The target is a type II toxin-antitoxin system PemK/MazF family toxin from Luteibacter.

Target sequence: MGLRSRIRPGMVLVCEFPPQDQIRTGEMTKVRPVVVVNRRMSSRPGLVNVIPISMTPPRVLAPWHVAVPATAMPAGWREKPGTRWAKCDMVATVSIERLRASTRHSRVPVSFVTPETLCAIRTALGYLFEIV

Starting minibinder sequence: SLYSEKQIFQYIKETVKAYKKYVNPNLNPKSPKDINVLVKILSLAFPGVSKKKIEKMIKKALQ

Here is the predicted structure of the unmutated complex.
């Protein structure tokens, strides 16, 4: 079963953002973990909406910066000490071709954030987009 | 640490208010279960701050 049919909110994947020389100022770059925030979209099955996860602390800390447990990270992203920040102000639509379950081996089980963390991310997005 | 106590409290205050508004409108500040959910989430952000201090900030934000 391919990744496209497995896409679910809260899934944590590895995303290949464009290299530094192919982005405009402030856009996300490099290979990073991401949280999927949408269900599979039958209207656009090749696209996924993701939140990048970074260990770089936000310069201006805001409610749209959500801490994620290290245990939710893909294999290979769990070992360094420090806070993992879901940066909801950098929500992005990416091609599913940029996404992998892991950088090591495709048979590693897919990681998910906890229901509590997903709820916090959704709350942060609601705050960011002024929903309600 | 990276953030001042004022920055940490401001972040907690805004996050707790959003949580109460959008997730749990019946949040009971006197319920240990309700408060502990927030402590678990927010203490992840500040590993150098004790859970007891995070709890104190949450309760202050809810007053």
């Amino acid at each position: 079963m391919g990744l496209r049919s497995r896409i679910r909110p809260g899934m944590v994947l590895v995303c290949e953002f464009p290299p530094q020389d192919q982005i405009r100022t402030g856009e996300m770059t490099k290979v990073r973990p991401v949280v999927v925030v949408n269900r599979r979209m039958s209207s656009r099955p090749g696209l996924v909406n993701v939140i990048p996860i970074s260990m770089t602390p936000p310069r201006v800390l805001a409610p749209w910066h959500v801490a994620v447990p290290a245990t939710a990270m893909p294999a290979g992203w769990r070992e360094k000490p420090g806070t993992r920040w879901a940066k909801c102000d950098m929500v992005a639509t990416v091609s599913i071709e940029r996404l992998r379950a892991s950088t090591r081996h495709s048979r590693v089980p897919v990681s998910f954030v906890t229901p509590e963390t997903l709820c916090a991310i959704r709350t942060a997005l609601g705050y960011l987009f002024e929903i309600v | 640490s990276l953030y001042s106590e004022k920055q940490i409290f401001q972040y907690i205050k805004e996050t707790v208010k959003a949580y109460k508004k959008y997730v749990n409108p019946n949040l009971n500040p006197k319920s240990p279960k309700d408060i502990n959910v927030l402590v678990k989430i927010l203490s992840l952000a500040f590993p150098g701050v004790s859970k007891k201090k995070i709890e104190k900030m949450i309760k202050k934000a809810l007053q």

All structures and binding effects described here are predicted by computation, and none is measured.

## Step 1: E14I and A45S

Q: How does the starting binder respond to E14I in helix 1 and A45S in helix 2?

A: The pair is computed to be unfavorable, so the starting sequence remains the working design. Originally, binder Glu14 rests against target Pro63, and binder Ala45 against target Trp85. The variant cannot be placed reliably on the target, leaving its contacts unknown. A polar hydroxyl may suit the tryptophan surface poorly, but either change could be responsible.

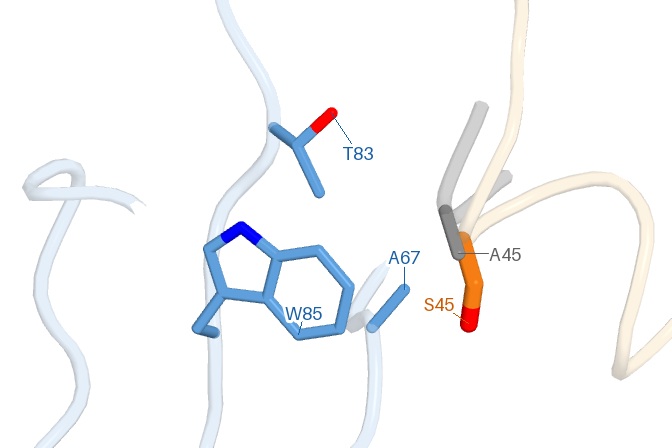
A45S is shown with the old side chain in gray, the new one in orange, and target Ala67, Thr83 and Trp85 in blue. Throughout, dashed lines are the polar contacts of just the one model drawn; the text goes by what most predictions agree on, which may be fewer bonds.

## Step 2: E14L and G48K

Q: What happens with E14L in helix 1 and G48K in a loop?

A: This combination is computed to be favorable, and both changes enter the working design. Binder Leu14 lies against target Pro63, as the glutamate does before it, and a nonpolar side chain plausibly matches the proline ring better. Binder position 48 has no lasting target contact as glycine or lysine, though its contribution cannot be separated out.

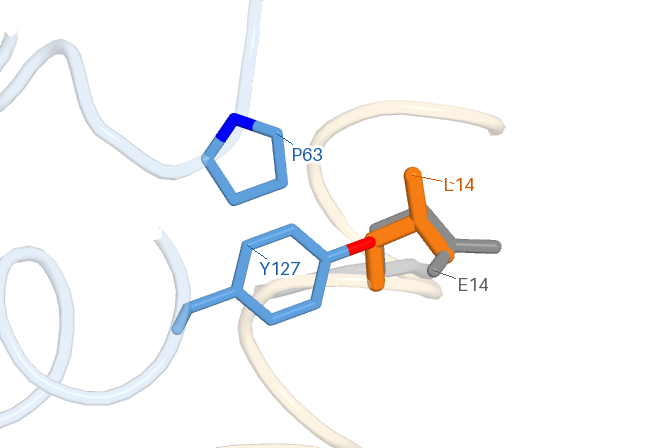
E14L is shown with target Pro63 and Tyr127.

## Step 3: Y19F

Q: What comes of Y19F, which removes a hydroxyl from helix 1?

A: The change is computed to be favorable and is kept. Binder Tyr19 only grazes target Thr123, while Phe19 grazes both Cys119 and Thr123. Binder Lys21 also gains a hydrogen bond to the backbone of target Ile131. Without a hydroxyl that needs water or a polar partner, the ring may settle more easily beside the target helix.

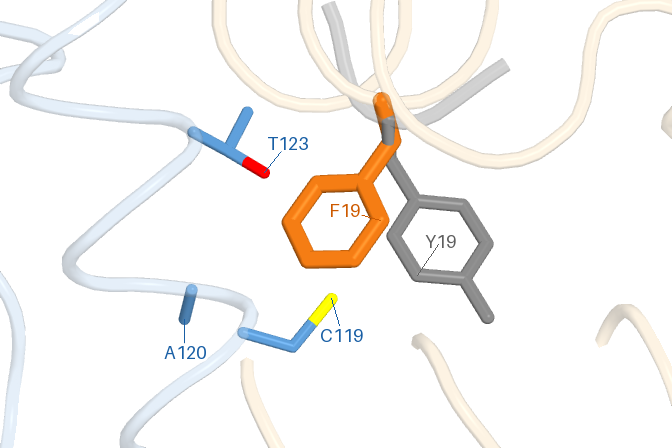
Y19F appears with target Cys119, Ala120 and Thr123.

## Step 4: A45M

Q: How does a longer side chain in helix 2, A45M, fare?

A: It is computed to be strongly unfavorable and is dropped. Binder Ala45 sits against target Trp85, whereas the methionine variant yields no dependable model of the complex. A likely explanation is that this spot has room for a methyl group and little more.

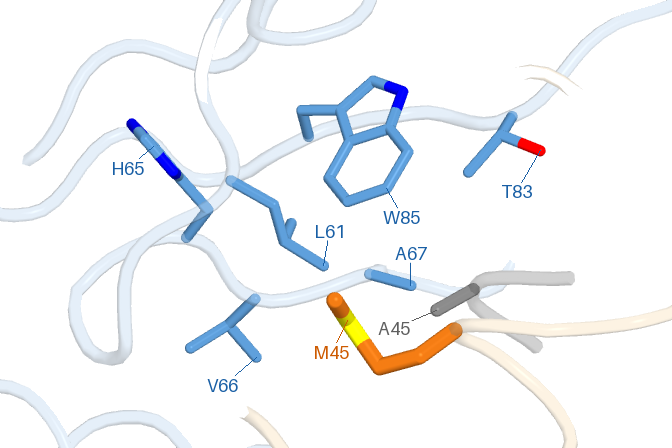
A45M is shown among target Leu61, His65, Val66, Ala67, Thr83 and Trp85.

## Step 5: V23S and P32K

Q: What is the effect of V23S in helix 1 with P32K in helix 2?

A: Together they are computed to be strongly favorable, and the working design takes both. Binder Val23 presses against target Cys119, while the smaller Ser23 just brushes Cys119 and Thr123. Binder Tyr22 gains contact with target Tyr127, and binder Lys21 loses its hydrogen bond to target Ile131.

Serine may leave the neighboring tyrosine more freedom to settle. Binder position 32 makes no steady target contact either way, but replacing proline could stabilize helix 2. Neither change is tested alone, so neither can take the credit.

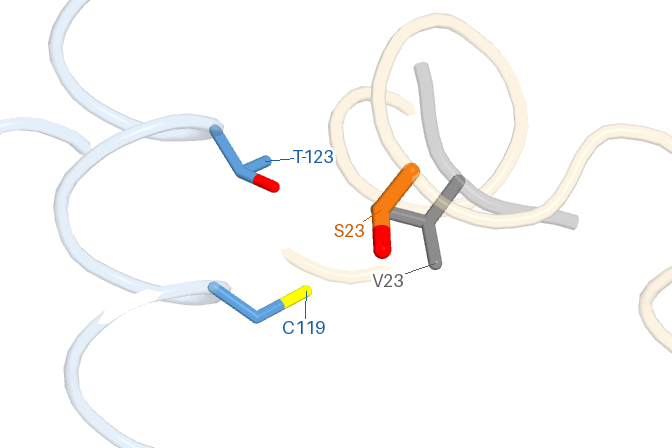
V23S is shown beside target Cys119 and Thr123.

## Step 6: N28D

Q: Does N28D, which adds a negative charge to a loop, matter?

A: Its effect is computed to be about neutral, and Asn28 stays in the binder. Neither asparagine nor aspartate engages the target consistently here, so the charge has no evident partner across the interface.

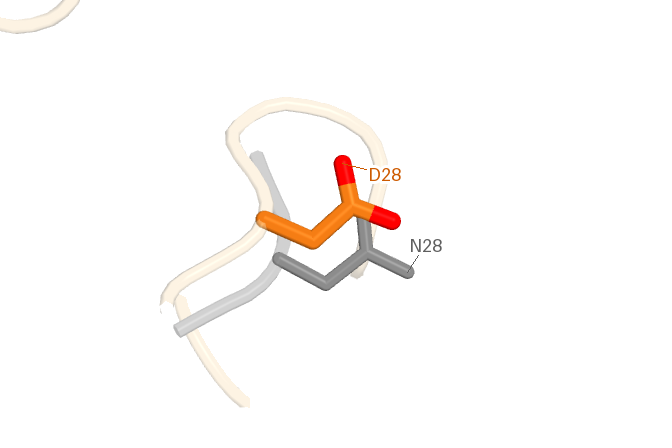
N28D is shown with no target residue near enough to draw.

## Step 7: F9Y and K17Y

Q: What do two new tyrosines in helix 1, F9Y and K17Y, do?

A: They are computed to make little difference and are not kept. Binder position 9 has no stable target contact with either ring. Unlike the lysine it replaces, binder Tyr17 reaches target Tyr127, but binder Lys21 loses contact with target Val132. The gain and loss may offset each other.

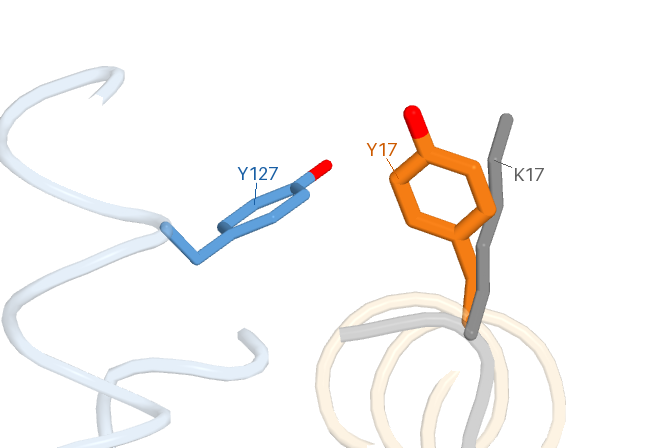
K17Y appears with target Tyr127.

## Step 8: K17Y and K59L

Q: What if K17Y is paired with K59L in helix 3?

A: The pair is computed to be roughly neutral, leaving the working design as it is. Binder Tyr17 again meets target Tyr127 while binder Lys21 parts from target Val132. Binder position 59 forms no lasting target contact before or after, so the leucine apparently adds no useful nonpolar surface.

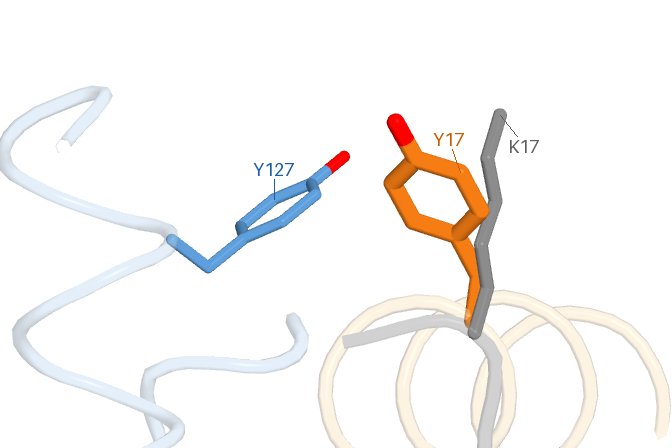
K17Y is shown beside target Tyr127.

## Step 9: T15V and N24M

Q: How do T15V in helix 1 and N24M in the following loop affect the design?

A: Little difference is computed, and neither is retained. Binder Val15 makes fuller contact with target Pro63 than threonine does, as suits a methyl replacing a hydroxyl. Binder position 24 has no steady partner on the target in either form. Meanwhile, binder Tyr11, Lys21 and Leu44 lose their respective contacts with target Pro63, Val132 and Ala67, perhaps canceling the local gain.

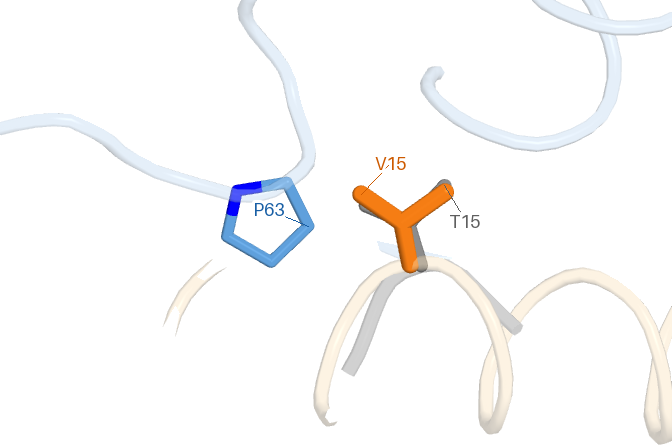
T15V is shown with target Pro63.

## Step 10: K17Y and N28D

Q: What results from combining K17Y with N28D?

A: The combination is computed to be essentially neutral and is set aside. Binder Tyr17 picks up target Tyr127, binder Lys21 gives up target Val132, and binder Asp28, like the asparagine, finds no regular target contact.

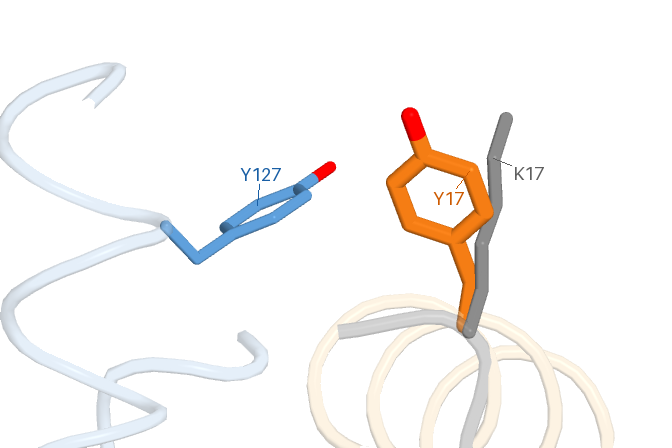
K17Y is drawn next to target Tyr127.

## Step 11: K17Y

Q: What does K17Y do on its own?

A: Alone, it is computed to be about neutral, so the binder keeps Lys17. The new contact between its ring and target Tyr127, and the lost one between binder Lys21 and target Val132, can now both be traced to this change. An added aromatic contact need not improve predicted binding when another contact is displaced.

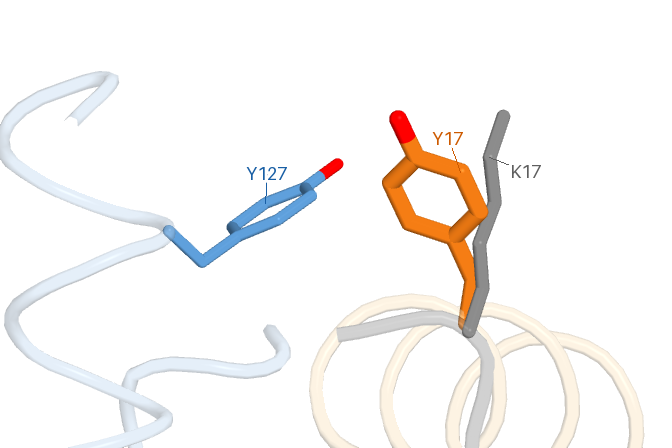
K17Y and target Tyr127 are seen up close.

## Step 12: F9Y

Q: And what does F9Y do by itself?

A: It is computed to have no appreciable effect, and the binder keeps Phe9. Neither ring holds a contact with the target, which probably explains why the extra hydroxyl matters so little.

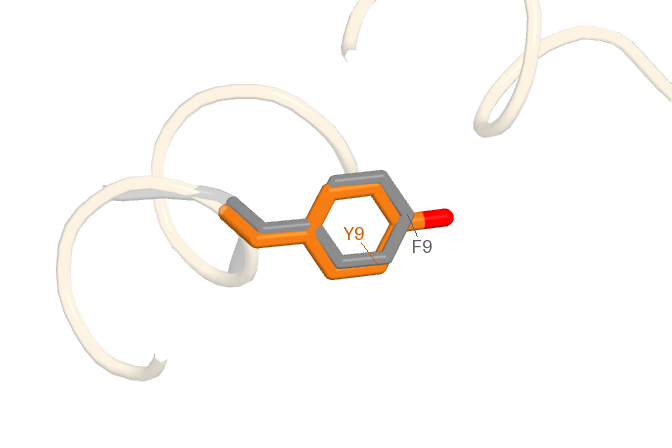
F9Y appears without any target residue close enough to draw.

## Step 13: L2P and K17Y

Q: How does L2P, in the binder's opening loop, fare alongside K17Y?

A: The variant is computed to be about level with the working design and is not adopted. Binder Pro2 preserves the leucine's contact with target Pro57, suggesting that either nonpolar residue can serve. Binder Tyr17 once more meets target Tyr127 as binder Lys21 loses target Val132.

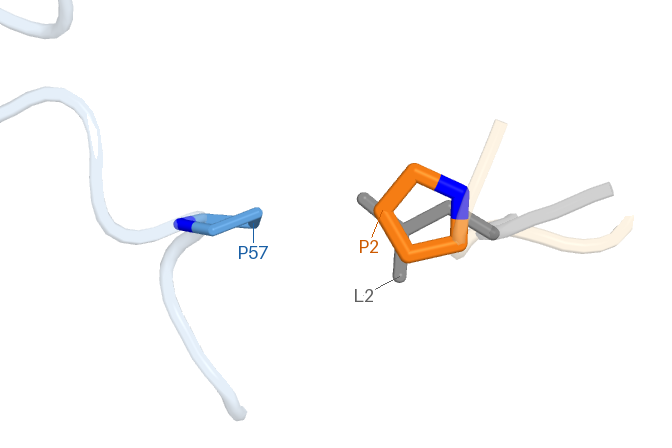
L2P is shown with target Pro57.

## Step 14: S23R

Q: What follows from S23R in helix 1?

A: Arginine is computed to be unfavorable, so serine stays. Binder Ser23 skims target Cys119 and Thr123, whereas Arg23 leans more fully on Cys119, and binder Leu44 loses contact with target Ala67. A long, charged side chain may be hard to accommodate here without shifting the binder.

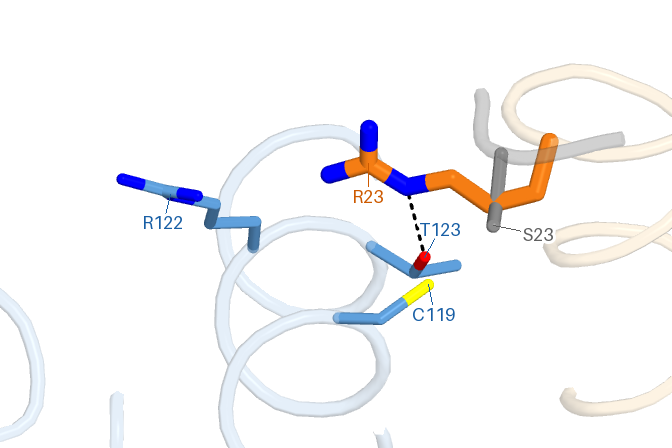
S23R appears with target Cys119, Arg122 and Thr123.

## Step 15: L2Y and Y3M

Q: What happens when the opening loop receives both L2Y and Y3M?

A: These changes are computed to be strongly unfavorable and are discarded. Binder Tyr2 does not hold the leucine's contact with target Pro57. Binder Met3 still touches target Leu61 but lacks the hydrogen bond that Tyr3 makes to the backbone of target Pro58. Binder Tyr11 and Lys21 also lose target Pro63 and Val132, respectively. The loop seems to lose its anchorage, although each change's share is unknown.

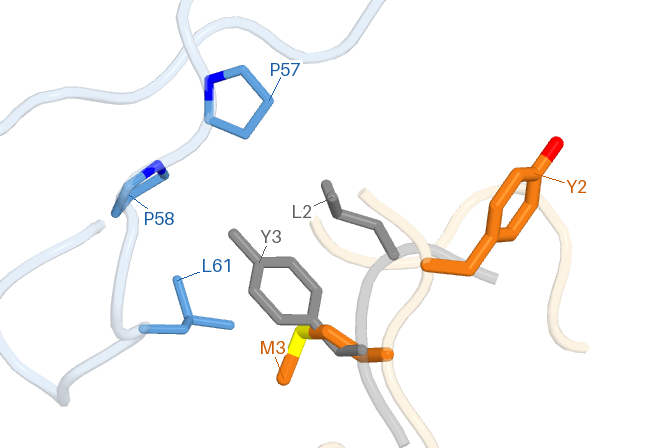
Y3M and L2Y are shown with target Pro57, Pro58 and Leu61.

## Step 16: L14Y and I41K

Q: How does the design respond to L14Y in helix 1 and I41K in helix 2?

A: The result is computed to be strongly unfavorable, and neither change is kept. Binder Tyr14 retains the leucine's contact with target Pro63. Binder Ile41 fits against target Glu116 and Ala120, but Lys41 hardly reaches them, despite being opposite in charge to the glutamate.

The backbone of binder Leu44 gains a hydrogen bond to target Thr83, while binder Tyr11, Phe19 and Lys21 lose target Pro63, Thr123 and Val132, respectively. The bulkier ring, the loss of nonpolar isoleucine, or both may disturb the fit.

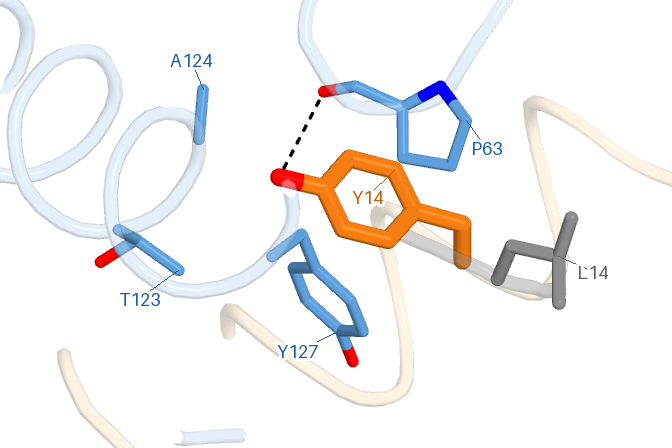
L14Y is shown with target Pro63, Thr123, Ala124 and Tyr127.

## Step 17: L2Y and Y22R

Q: What is the effect of L2Y together with Y22R in helix 1?

A: This pair is computed to be unfavorable, and the working design stands. Here binder Tyr2 keeps the contact with target Pro57. Like Tyr22, binder Arg22 lies against target Thr123, Gly126 and Tyr127 and hydrogen bonds to the backbone of Gly126 and Ile131, but it no longer nestles against Ile131.

The backbone of binder Ala45 gains a hydrogen bond to target Thr83, while binder Lys21, Ile41 and Leu44 lose target Val132, Ala120 and Ala67, respectively. The ring at position 22 may provide a fit that hydrogen bonds cannot replace, though L2Y could also contribute.

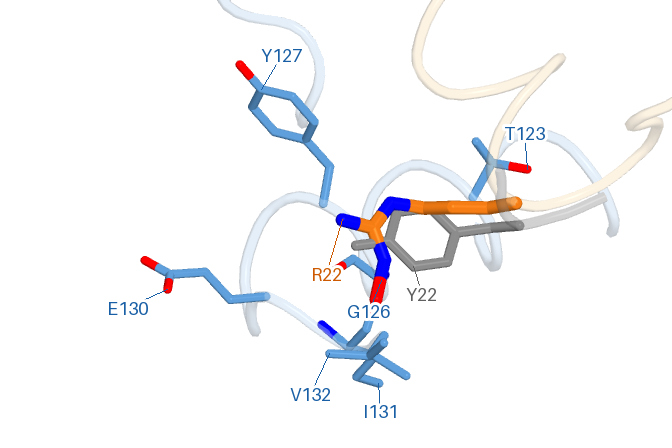
Y22R appears among target Thr123, Gly126, Tyr127, Glu130, Ile131 and Val132.

## The final design

The best design overall comes from step 5 and carries E14L, Y19F, V23S, P32K and G48K. It is computed to be far more favorable than the start, and its interface is predicted with confidence.

Final sequence: SLYSEKQIFQYIKLTVKAFKKYSNPNLNPKSKKDINVLVKILSLAFPKVSKKKIEKMIKKALQ

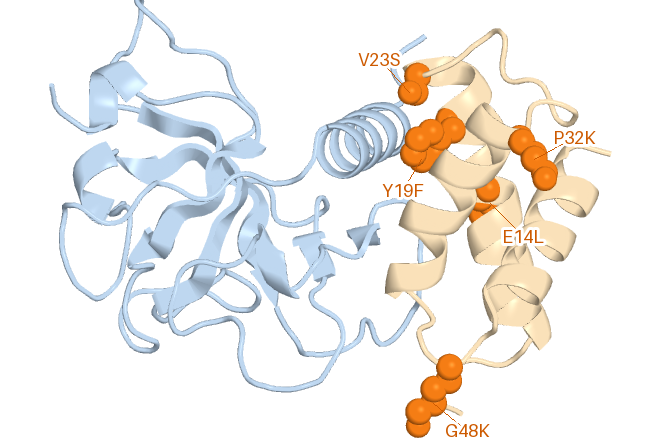
The whole final complex is shown with the target in pale blue, the binder in pale orange, and side chains that differ from the start as orange spheres.

## What this target wants from a binder

The predictions favor a largely nonpolar interface, with tyrosines at binder positions 3, 11 and 22 that also hydrogen bond to the target backbone. Binder Leu2, Tyr3, Tyr11, Leu14 and Phe46 cover the target loop from Pro57 to Pro63, and proline appears acceptable at position 2. Binder Ala18, Phe19, Tyr22 and Ile41 line the target helix from Glu116 to Tyr127, with phenylalanine preferred over tyrosine at 19. Binder Lys21 meets target Val132, and binder Leu44 meets target Ala67 and Pro69. Small side chains appear best at binder positions 23 and 45: serine near target Cys119, and alanine against target Trp85.

The predictions argue against methionine at binder position 45 and arginine at 23. Less certainly, because the changes come in pairs, they disfavor replacing binder Tyr3, Tyr22 or Ile41, or placing tyrosine at 14 or serine at 45. They show little to gain from the changes tried at binder positions 9, 15, 17, 24, 28 and 59, even where a new contact forms.